# Designing an antibody against translation initiation factor IF-1

The target is translation initiation factor IF-1 from Thermus thermophilus (its residues carry no prefix): MAKEKDTIRTEGVVTEALPNATFRVKLDSGPEILAYISGKMRMHYIRILPGDRVVVEITPYDPTRGRIVYRK

The starting antibody Fv (heavy chain H:, light chain L:, each numbered sequentially): VH: EVQLVESGGGLVQPGGSLRLSCAASGFEFSNYFLNWVRQAPGKGLEWVGQILPEYFGGTTHYAESVKGRFTISRDDSKNSLYLQMNSLKTEDTAVYYCARRRTGFDPRFNYWGQGTTVTVSS VL: DIVMTQTPLSLSVTPGQPASISCKSSQSLLQFEVFTYLNWVLQKPGQSPQRLIYEASHRFSGVPDRFSGSGSGTDFTLKISRVEAEDVGVYYCMQTKKLGTFGQGTKLEIK

In silico complex, binder last:
Amino acid sequence: MAKEKDTIRTEGVVTEALPNATFRVKLDSGPEILAYISGKMRMHYIRILPGDRVVVEITPYDPTRGRIVYRK
Amino acid sequence: EVQLVESGGGLVQPGGSLRLSCAASGFEFSNYFLNWVRQAPGKGLEWVGQILPEYFGGTTHYAESVKGRFTISRDDSKNSLYLQMNSLKTEDTAVYYCARRRTGFDPRFNYWGQGTTVTVSS
Amino acid sequence: DIVMTQTPLSLSVTPGQPASISCKSSQSLLQFEVFTYLNWVLQKPGQSPQRLIYEASHRFSGVPDRFSGSGSGTDFTLKISRVEAEDVGVYYCMQTKKLGTFGQGTKLEIK
């Protein structure tokens, strides 16, 4: 889908767990962003903790908000 | 207090050029998306383009109606946003606003300046 | 490009009565399952646009609670529970999921 081609995968480290399945993630590129754990990861009961290295999807239009799609 | 002040508007002939400025204060300018929005006389708002923070490469995006003719830039050391307008057409006549977009951690966004008027006329 | 369509384009309301404005997008404004990129702005006569609602339903600080936003996906509504004289102006919905696009605007007047 065209929306899928507009996303960028990048890596970072979770710095804080927030309410409602959201997290602060410090990207390897430097900034902290707000990220939500993907529905697929929640269905597989993947737990995200501060200190975990994660892969997040962002868009070029708003890279300050993303989706965690993989825990390393 | 967040403030955005546009300047540089004026009368210009078709085919001419003009550079608008937006002076910002009251926030961490370097962390924000900045936008230009315009409003032709008697018409609605039209998004012109945006520029991202430098840590995302300062990437710009433009409405199709201005792509190739307008260039957005920013100078974070001066807390300033710019719009370079080339090959101006009468259709570019409008009040031009600068606006701040939301960030991931700050729910405040869409602060708007007072606008500066550009008139493109023979 | 995401097209934003507002209805009605003009609305005349007796003071104290409710008003409702519809905004429809040509594509879903939902990103990453949770983020909705729909905003409402108001332009009062002779003024710059001012912020009202972000993320479809959240009021900016200082916006009276008689304003409420709702909707998801492609269908959104702005409601004013009791219209006051200070509410006159043009209301725009705006998407920021891909680039930026405004609806045509809805002019609210008091009759």

Every structure and binding effect described here is a computed prediction, not a measurement.

## Trial 1: H:leucine 52 to phenylalanine, H:arginine 102 to lysine, H:phenylalanine 105 to glutamate

Together these changes rank slightly better than the start. The larger H:Phe52 keeps leucine's contact with Pro63 and also reaches Pro60 and Tyr61. H:Glu105 trades packing against Arg24, Glu32, Ile33 and Leu34 for a salt bridge to Arg24, while H:Lys102 still places a positive charge near Arg65. No single change can take the credit. All three enter the parent sequence, the best design so far, on which each trial is built and against which it is ranked.

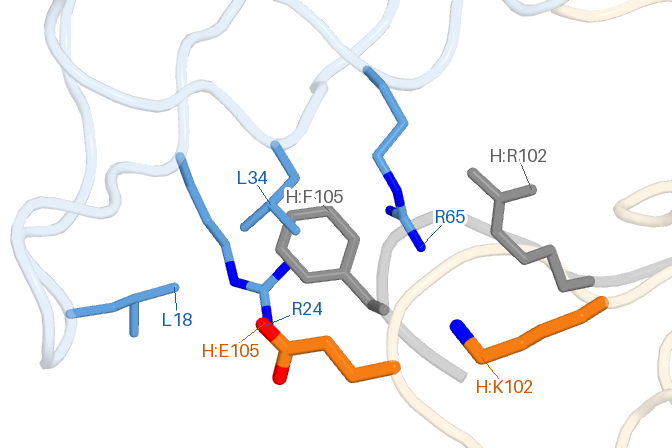
H:phenylalanine 105 to glutamate and H:arginine 102 to lysine, with old side chains gray, new ones orange, and target Leu18, Arg24, Leu34 and Arg65 blue. The close-ups each come from a single predicted structure, whose polar contacts are dashed; the text counts only contacts that most of the models share.

## Trial 2: L:tyrosine 37 to lysine, L:lysine 97 to leucine, L:lysine 98 to arginine

This variant ranks far worse. L:Tyr37 both rests against Asp62 and hydrogen-bonds to it, whereas lysine offers only a salt bridge. L:Arg98 keeps the bridge to Asp6 but approaches the positive Lys5, and position L:97 still just grazes Tyr61. The lost ring and the new repulsion are both plausible costs.

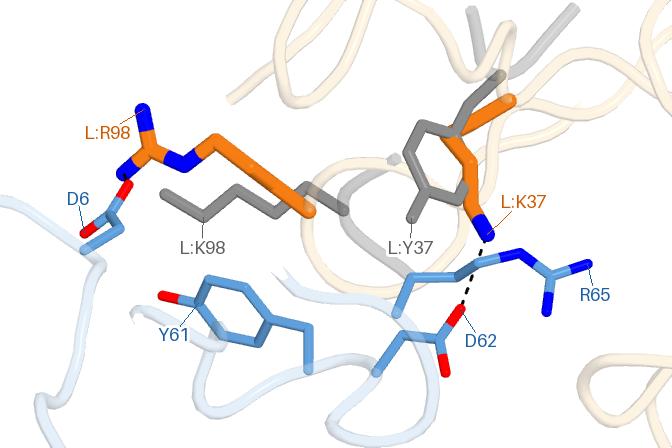
L:lysine 98 to arginine and L:tyrosine 37 to lysine, beside Asp6, Tyr61 and Asp62.

## Trial 3: H:glycine 104 to glutamine, L:phenylalanine 32 to serine, L:valine 34 to tryptophan

The combination ranks far worse than the parent sequence. L:Phe32 covers Thr7, Glu57, Ile58, Thr59, Gly66 and Arg67, of which the small serine retains only Arg67. That loss probably outweighs the new contact of L:Trp34 with Thr22. H:Gln104 hydrogen-bonds to Arg24, replacing glycine's backbone bond to Arg65.

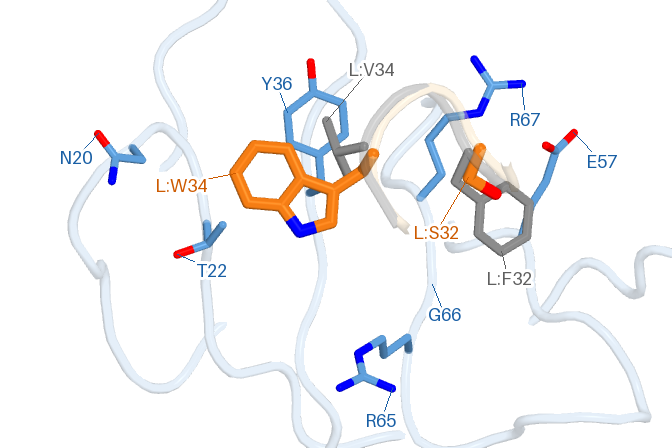
L:phenylalanine 32 to serine and L:valine 34 to tryptophan, with Thr22, Tyr36, Glu57 and Arg67.

## Trial 4: H:phenylalanine 33 to serine, L:valine 34 to isoleucine, L:tyrosine 37 to lysine

These changes rank far worse, and the antibody cannot be placed reliably on the target. In the parent sequence, H:Phe33 lies against Pro63 and Thr64, and L:Tyr37 holds Asp62. Removing both rings from one target loop seems more damaging than slightly enlarging L:Val34 beside Tyr36.

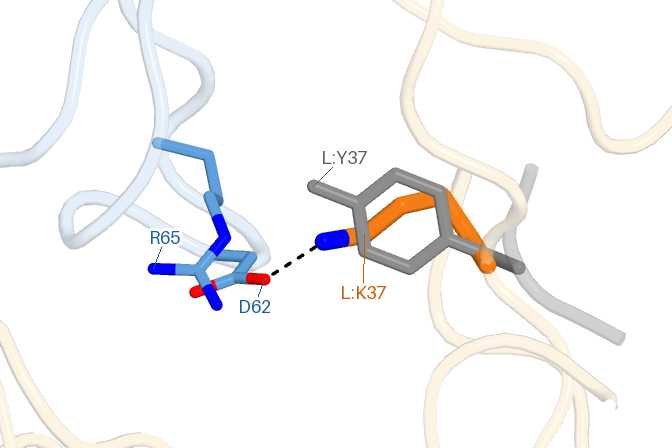
L:tyrosine 37 to lysine, with Asp62 and Arg65.

## Trial 5: H:glutamine 50 to phenylalanine, L:glutamate 33 to serine, L:phenylalanine 35 to alanine

Again the design ranks far worse, with a complex too uncertain to interpret. Beforehand, L:Glu33 hydrogen-bonds to the Gly39 backbone and L:Phe35 leans on Tyr36 and Arg65. Shorter side chains probably cannot span those gaps, although added bulk at H:50, on the fringe of Tyr61, may also matter.

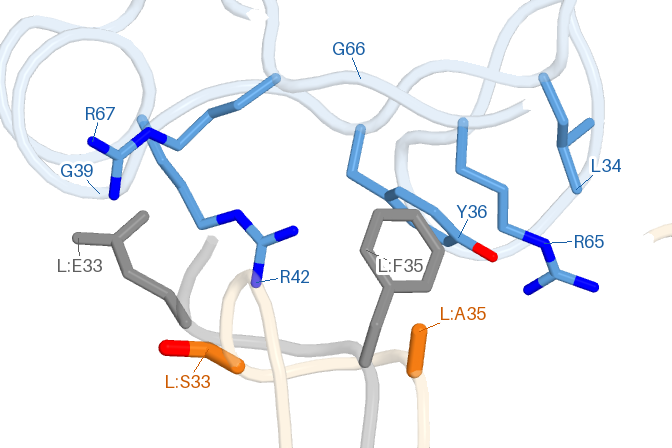
L:phenylalanine 35 to alanine and L:glutamate 33 to serine, near Tyr36, Gly39 and Arg65.

## Trial 6: H:phenylalanine 56 to tryptophan

Tryptophan ranks about the same, so the parent sequence stands. The larger ring keeps Pro31, Ile33, Pro63 and Thr64 and adds Leu27. Phenylalanine apparently covers enough of this largely nonpolar patch already.

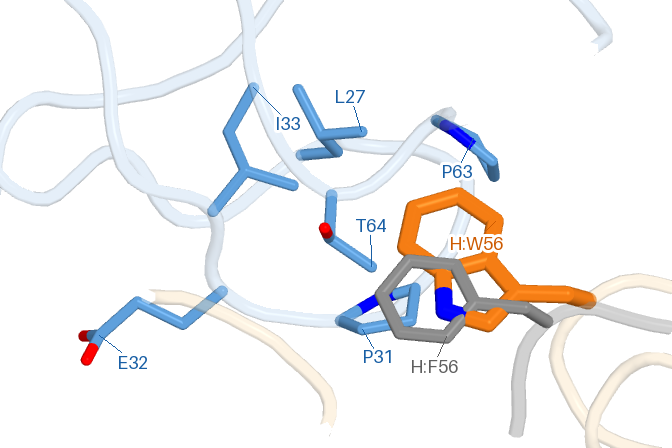
H:phenylalanine 56 to tryptophan, among Leu27, Pro31, Ile33 and Pro63.

## Trial 7: H:leucine 34 to methionine, L:histidine 58 to asparagine, L:threonine 96 to isoleucine

The ranking is essentially unchanged, and the changes are dropped. None of these positions touches the target consistently, before or after. Elsewhere, H:Gly104 and H:Glu105 gain backbone hydrogen bonds to Thr64 and Arg65, respectively, without evident benefit.

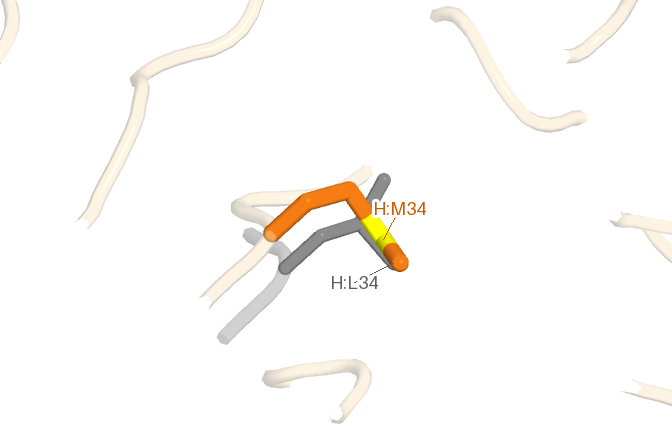
H:leucine 34 to methionine, with no target residue near enough to draw.

## Trial 8: H:phenylalanine 33 to valine, L:phenylalanine 35 to tryptophan, L:lysine 97 to leucine

This set ranks far worse. L:Trp35 adds Leu34 and a hydrogen bond to the Gly66 backbone, and L:Leu97 meets Lys3. However, H:Val33 loses Pro63 and Thr64, and H:Phe56 slips off Ile33 and Thr64. The heavy-chain losses may dominate, or the bulky tryptophan may shift the fit.

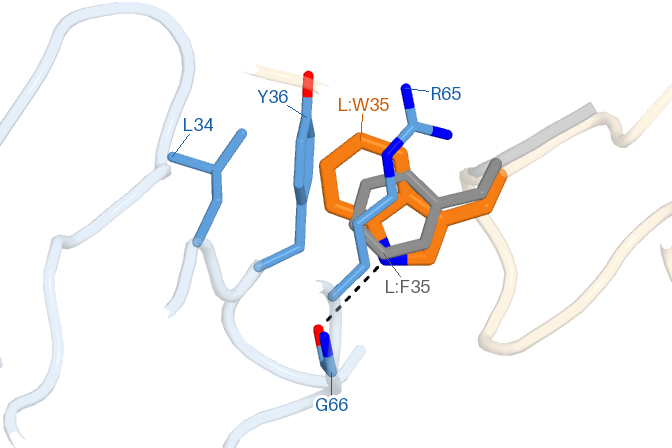
L:phenylalanine 35 to tryptophan, with Leu34, Tyr36, Arg65 and Gly66.

## Trial 9: H:glycine 58 to tyrosine, H:lysine 102 to glutamine, H:aspartate 106 to glutamine

The variant ranks roughly level with the parent sequence and is not kept. H:Gln102 replaces a like-charge encounter with Arg65 by a hydrogen bond, H:Gln106 skims Arg24, and H:Tyr58 finds no lasting partner. Any gain may be offset as H:Phe52 leaves Pro63 and both H:Tyr55 and H:Phe56 leave Pro31.

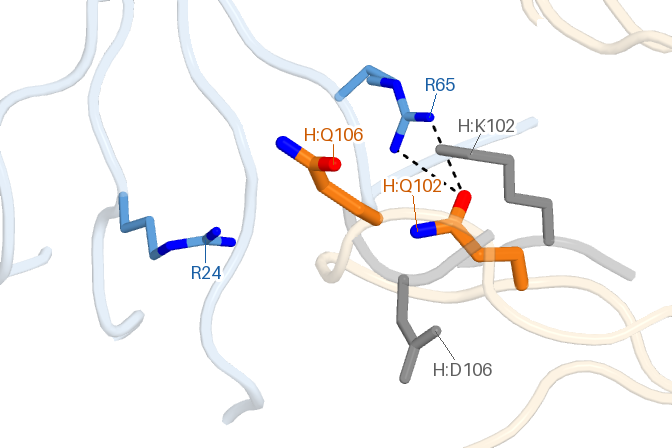
H:lysine 102 to glutamine and H:aspartate 106 to glutamine, with Arg24 and Arg65.

## Trial 10: H:asparagine 31 to serine, H:lysine 102 to glutamine, L:leucine 29 to valine

Here too the ranking hardly moves, and the parent sequence stays. Positions H:31 and L:29 have no stable target contact, and H:Gln102 now only brushes Arg65. Taken with trial 9, this suggests that merely neutralizing H:102 achieves little.

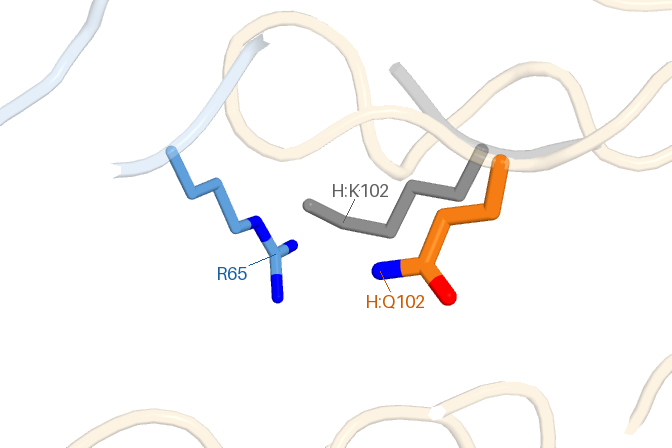
H:lysine 102 to glutamine, beside Arg65.

## Trial 11: H:tyrosine 55 to phenylalanine, L:glutamate 33 to serine, L:phenylalanine 35 to glutamine

The result ranks far worse. L:Ser33 loses the bond to Gly39, H:Phe55 scarcely reaches Pro31, and H:Phe33 comes away from Pro63 and Thr64. L:Gln35 hydrogen-bonds to Tyr36 and Arg65, but may be a poor substitute for a flat aromatic face. As in trial 5, the effects at L:33 and L:35 cannot be separated.

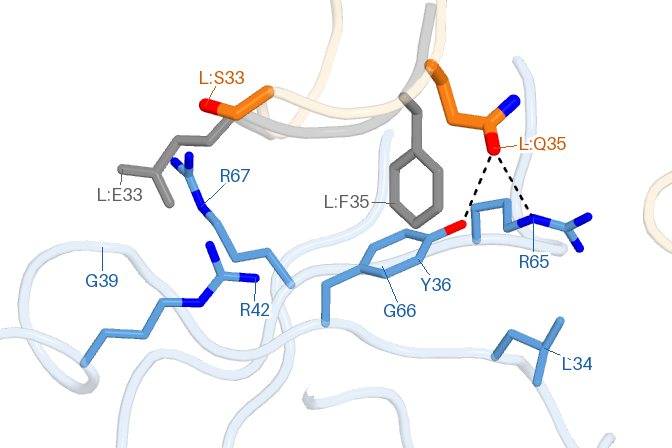
L:phenylalanine 35 to glutamine and L:glutamate 33 to serine, near Tyr36, Gly39 and Arg65.

## Trial 12: H:aspartate 106 to lysine, L:histidine 58 to asparagine, L:threonine 96 to isoleucine

These changes rank about the same and are left behind. Neither the old nor the new residues engage the target steadily, which probably explains why even a charge reversal at H:106 is tolerated.

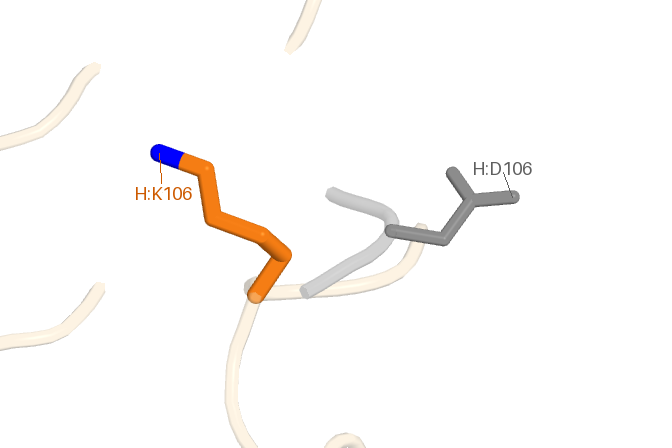
H:aspartate 106 to lysine, with no target residue within drawing range.

## Trial 13: L:valine 34 to phenylalanine

This single change ranks better and joins the parent sequence. Valine touches only Tyr36, while phenylalanine extends to Asn20 and Thr22, so the ring likely covers surface that valine cannot reach. Tryptophan also reaches Thr22 in trial 3, where the accompanying changes may mask any benefit.

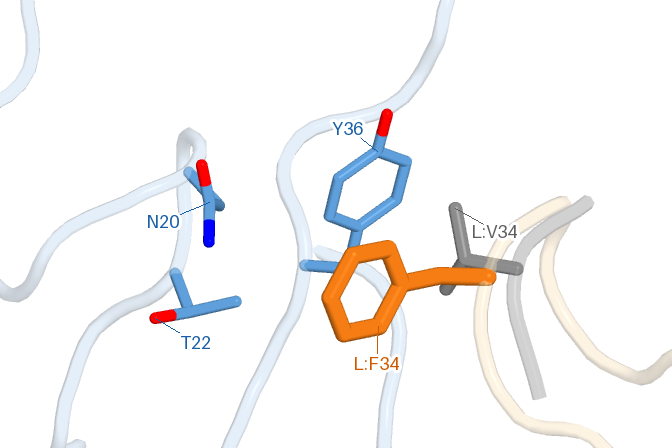
L:valine 34 to phenylalanine, with Asn20, Thr22 and Tyr36.

## Trial 14: H:phenylalanine 56 to tryptophan, H:glutamate 105 to phenylalanine, L:glutamate 33 to aspartate

Against the new parent sequence, this trial ranks far worse. H:Trp56 keeps the same partners, and H:Phe105 gains Ile33, Leu34, Thr64 and Arg65 where glutamate no longer holds a steady contact. The shorter L:Asp33 gives up Gly39 and pairs with Arg65, while L:Phe32 loses Thr7 and Glu57. A displaced light-chain loop is one possible cause.

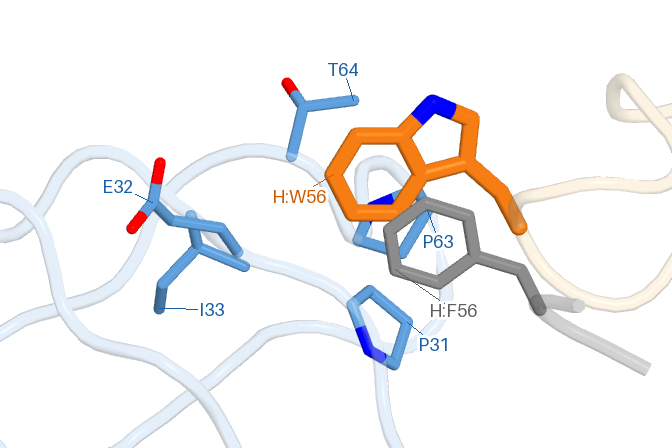
H:phenylalanine 56 to tryptophan, with Pro31, Ile33, Pro63 and Thr64.

## Trial 15: H:tyrosine 55 to alanine, H:phenylalanine 56 to tryptophan, H:glycine 104 to alanine

The design ranks slightly better, and all three changes carry forward. H:Ala55 largely releases Pro31, and H:Trp56 keeps the existing patch. Where glycine only grazes Thr64, H:Ala104 settles against it and makes a backbone hydrogen bond to Arg65. Nearby, H:Lys102 gains a salt bridge to Asp62 as H:Arg101 loses one. The added methyl may steady this loop, but its effect is not isolated.

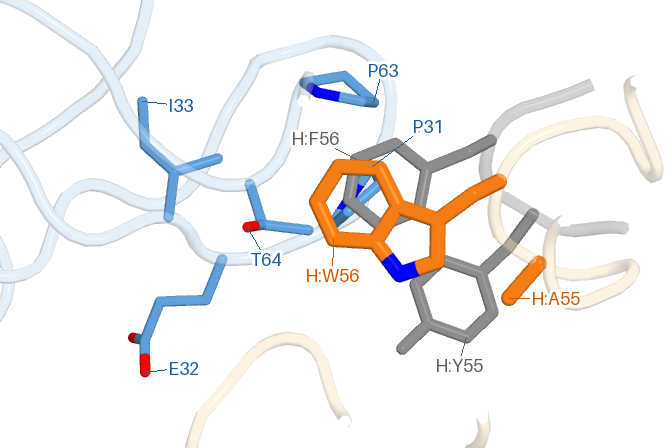
H:phenylalanine 56 to tryptophan and H:tyrosine 55 to alanine, near Pro31, Ile33 and Pro63.

## Trial 16: H:phenylalanine 29 to leucine, H:glutamate 105 to phenylalanine, L:glutamate 33 to aspartate

No clear change in rank follows, so the parent sequence remains. H:Phe105 gains Arg24, Glu32, Ile33 and Leu34, while H:29 stays out of steady contact. L:Asp33 keeps a salt bridge to Arg67 but loses Tyr36 and Gly39, perhaps cancelling that gain. Trial 14 shares two of these changes, so their effect appears to depend on the surrounding sequence.

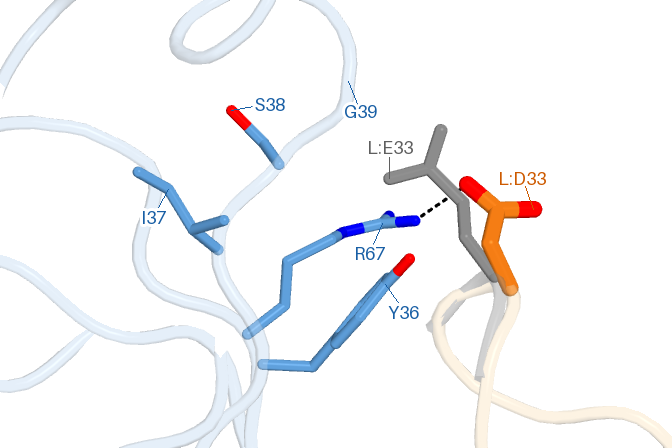
L:glutamate 33 to aspartate, with Tyr36, Gly39 and Arg67.

## Trial 17: H:lysine 102 to glutamate, H:threonine 103 to aspartate, H:glutamate 105 to phenylalanine

This combination ranks better and becomes the parent sequence. H:Phe105 replaces an unengaged glutamate and spreads over Leu18, Arg24, Glu32, Ile33 and Leu34, whose nonpolar portions suit a ring. Lysine's bonds to Asp62 and Thr64 disappear, but H:Arg101 recovers the Asp62 salt bridge. H:Glu102 and H:Asp103 make only glancing contact with Arg65, so any help from them is probably longer-range attraction. Either packing or charge could account for the gain.

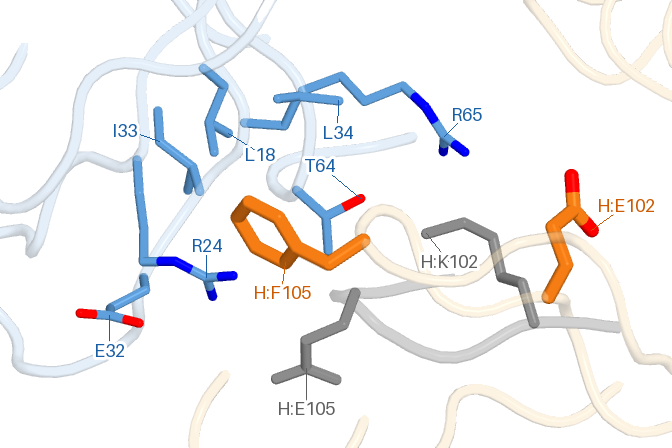
H:glutamate 105 to phenylalanine and H:lysine 102 to glutamate, with Leu18, Arg24, Leu34 and Arg65.

## Trial 18: L:phenylalanine 32 to lysine

Lysine ranks far worse and leaves no trustworthy model of the complex. The original ring lies across Thr7, Glu57 to Thr59, and Arg65 to Arg67. A flexible positive chain would plausibly lose that packing and be repelled by the arginines. This isolated change also supports the reading of trial 3.

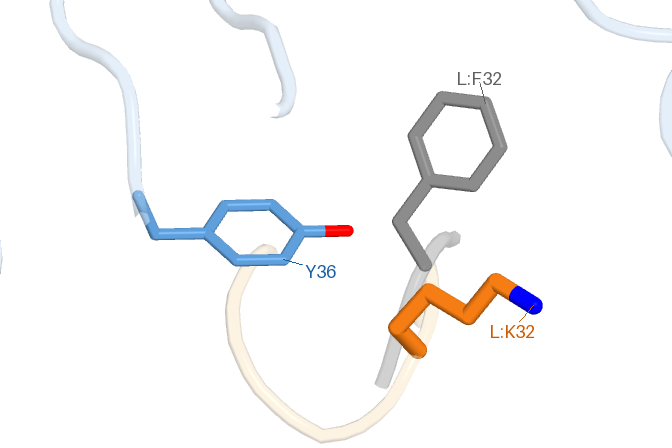
L:phenylalanine 32 to lysine, with Tyr36.

## Trial 19: H:tryptophan 56 to phenylalanine

Returning to phenylalanine ranks about the same, and tryptophan stays. The smaller ring loses Leu27 but keeps Pro31, Ile33, Pro63 and Thr64. As in trial 6, either aromatic seems sufficient.

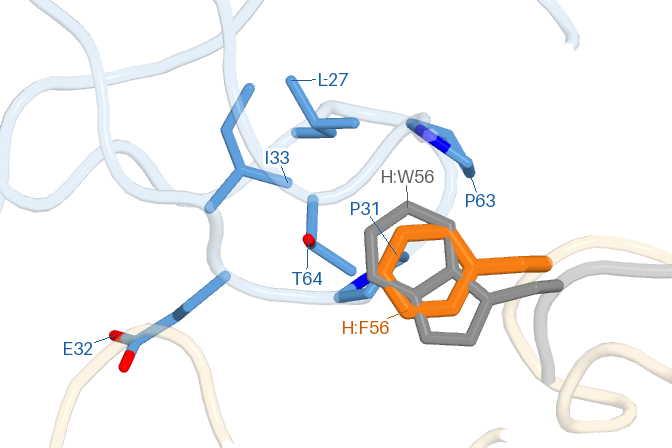
H:tryptophan 56 to phenylalanine, among Leu27, Pro31, Ile33 and Pro63.

## The resulting design

The best design overall is that of trial 17: VH: EVQLVESGGGLVQPGGSLRLSCAASGFEFSNYFLNWVRQAPGKGLEWVGQIFPEAWGGTTHYAESVKGRFTISRDDSKNSLYLQMNSLKTEDTAVYYCARREDAFDPRFNYWGQGTTVTVSS VL: DIVMTQTPLSLSVTPGQPASISCKSSQSLLQFEFFTYLNWVLQKPGQSPQRLIYEASHRFSGVPDRFSGSGSGTDFTLKISRVEAEDVGVYYCMQTKKLGTFGQGTKLEIK

It ranks far better than the start, and its interface is predicted with confidence. It differs by H:Phe52, H:Ala55, H:Trp56, H:Glu102, H:Asp103, H:Ala104 and L:Phe34, with the original H:Phe105 restored.

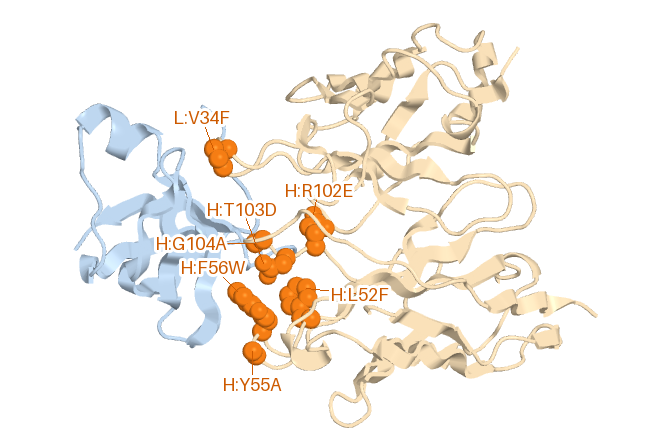
The final complex, with the target pale blue, the binder pale orange, and side chains that differ from the start as orange spheres.

## What IF-1 wants from a binder

The predictions favor aromatic side chains spread across the target's strands and its Thr59 to Thr64 loop. Single changes give the clearest support to L:Phe32, over Glu57 to Thr59 and Arg65 to Arg67, and to L:Phe34, over Asn20, Thr22 and Tyr36. At H:56, phenylalanine and tryptophan serve about equally.

Combined changes suggest keeping H:Phe33 against Pro63 and Thr64, L:Phe35 against Tyr36 and Arg65, and, less certainly, H:Phe105 near Leu34. The favored polar partners are L:Tyr37 for Asp62 and L:Glu33, which is long enough to reach both Gly39 and Arg67. The top-ranked design also places acids at H:102 and H:103 and a small alanine at H:104, all near Arg65.

The predictions argue against serine or lysine at L:32. With less certainty about individual blame, they also disfavor shrinking H:Phe33, replacing L:Phe35, or placing serine at L:33 or lysine at L:37. Changes away from the contact surface offer little predicted gain in binding.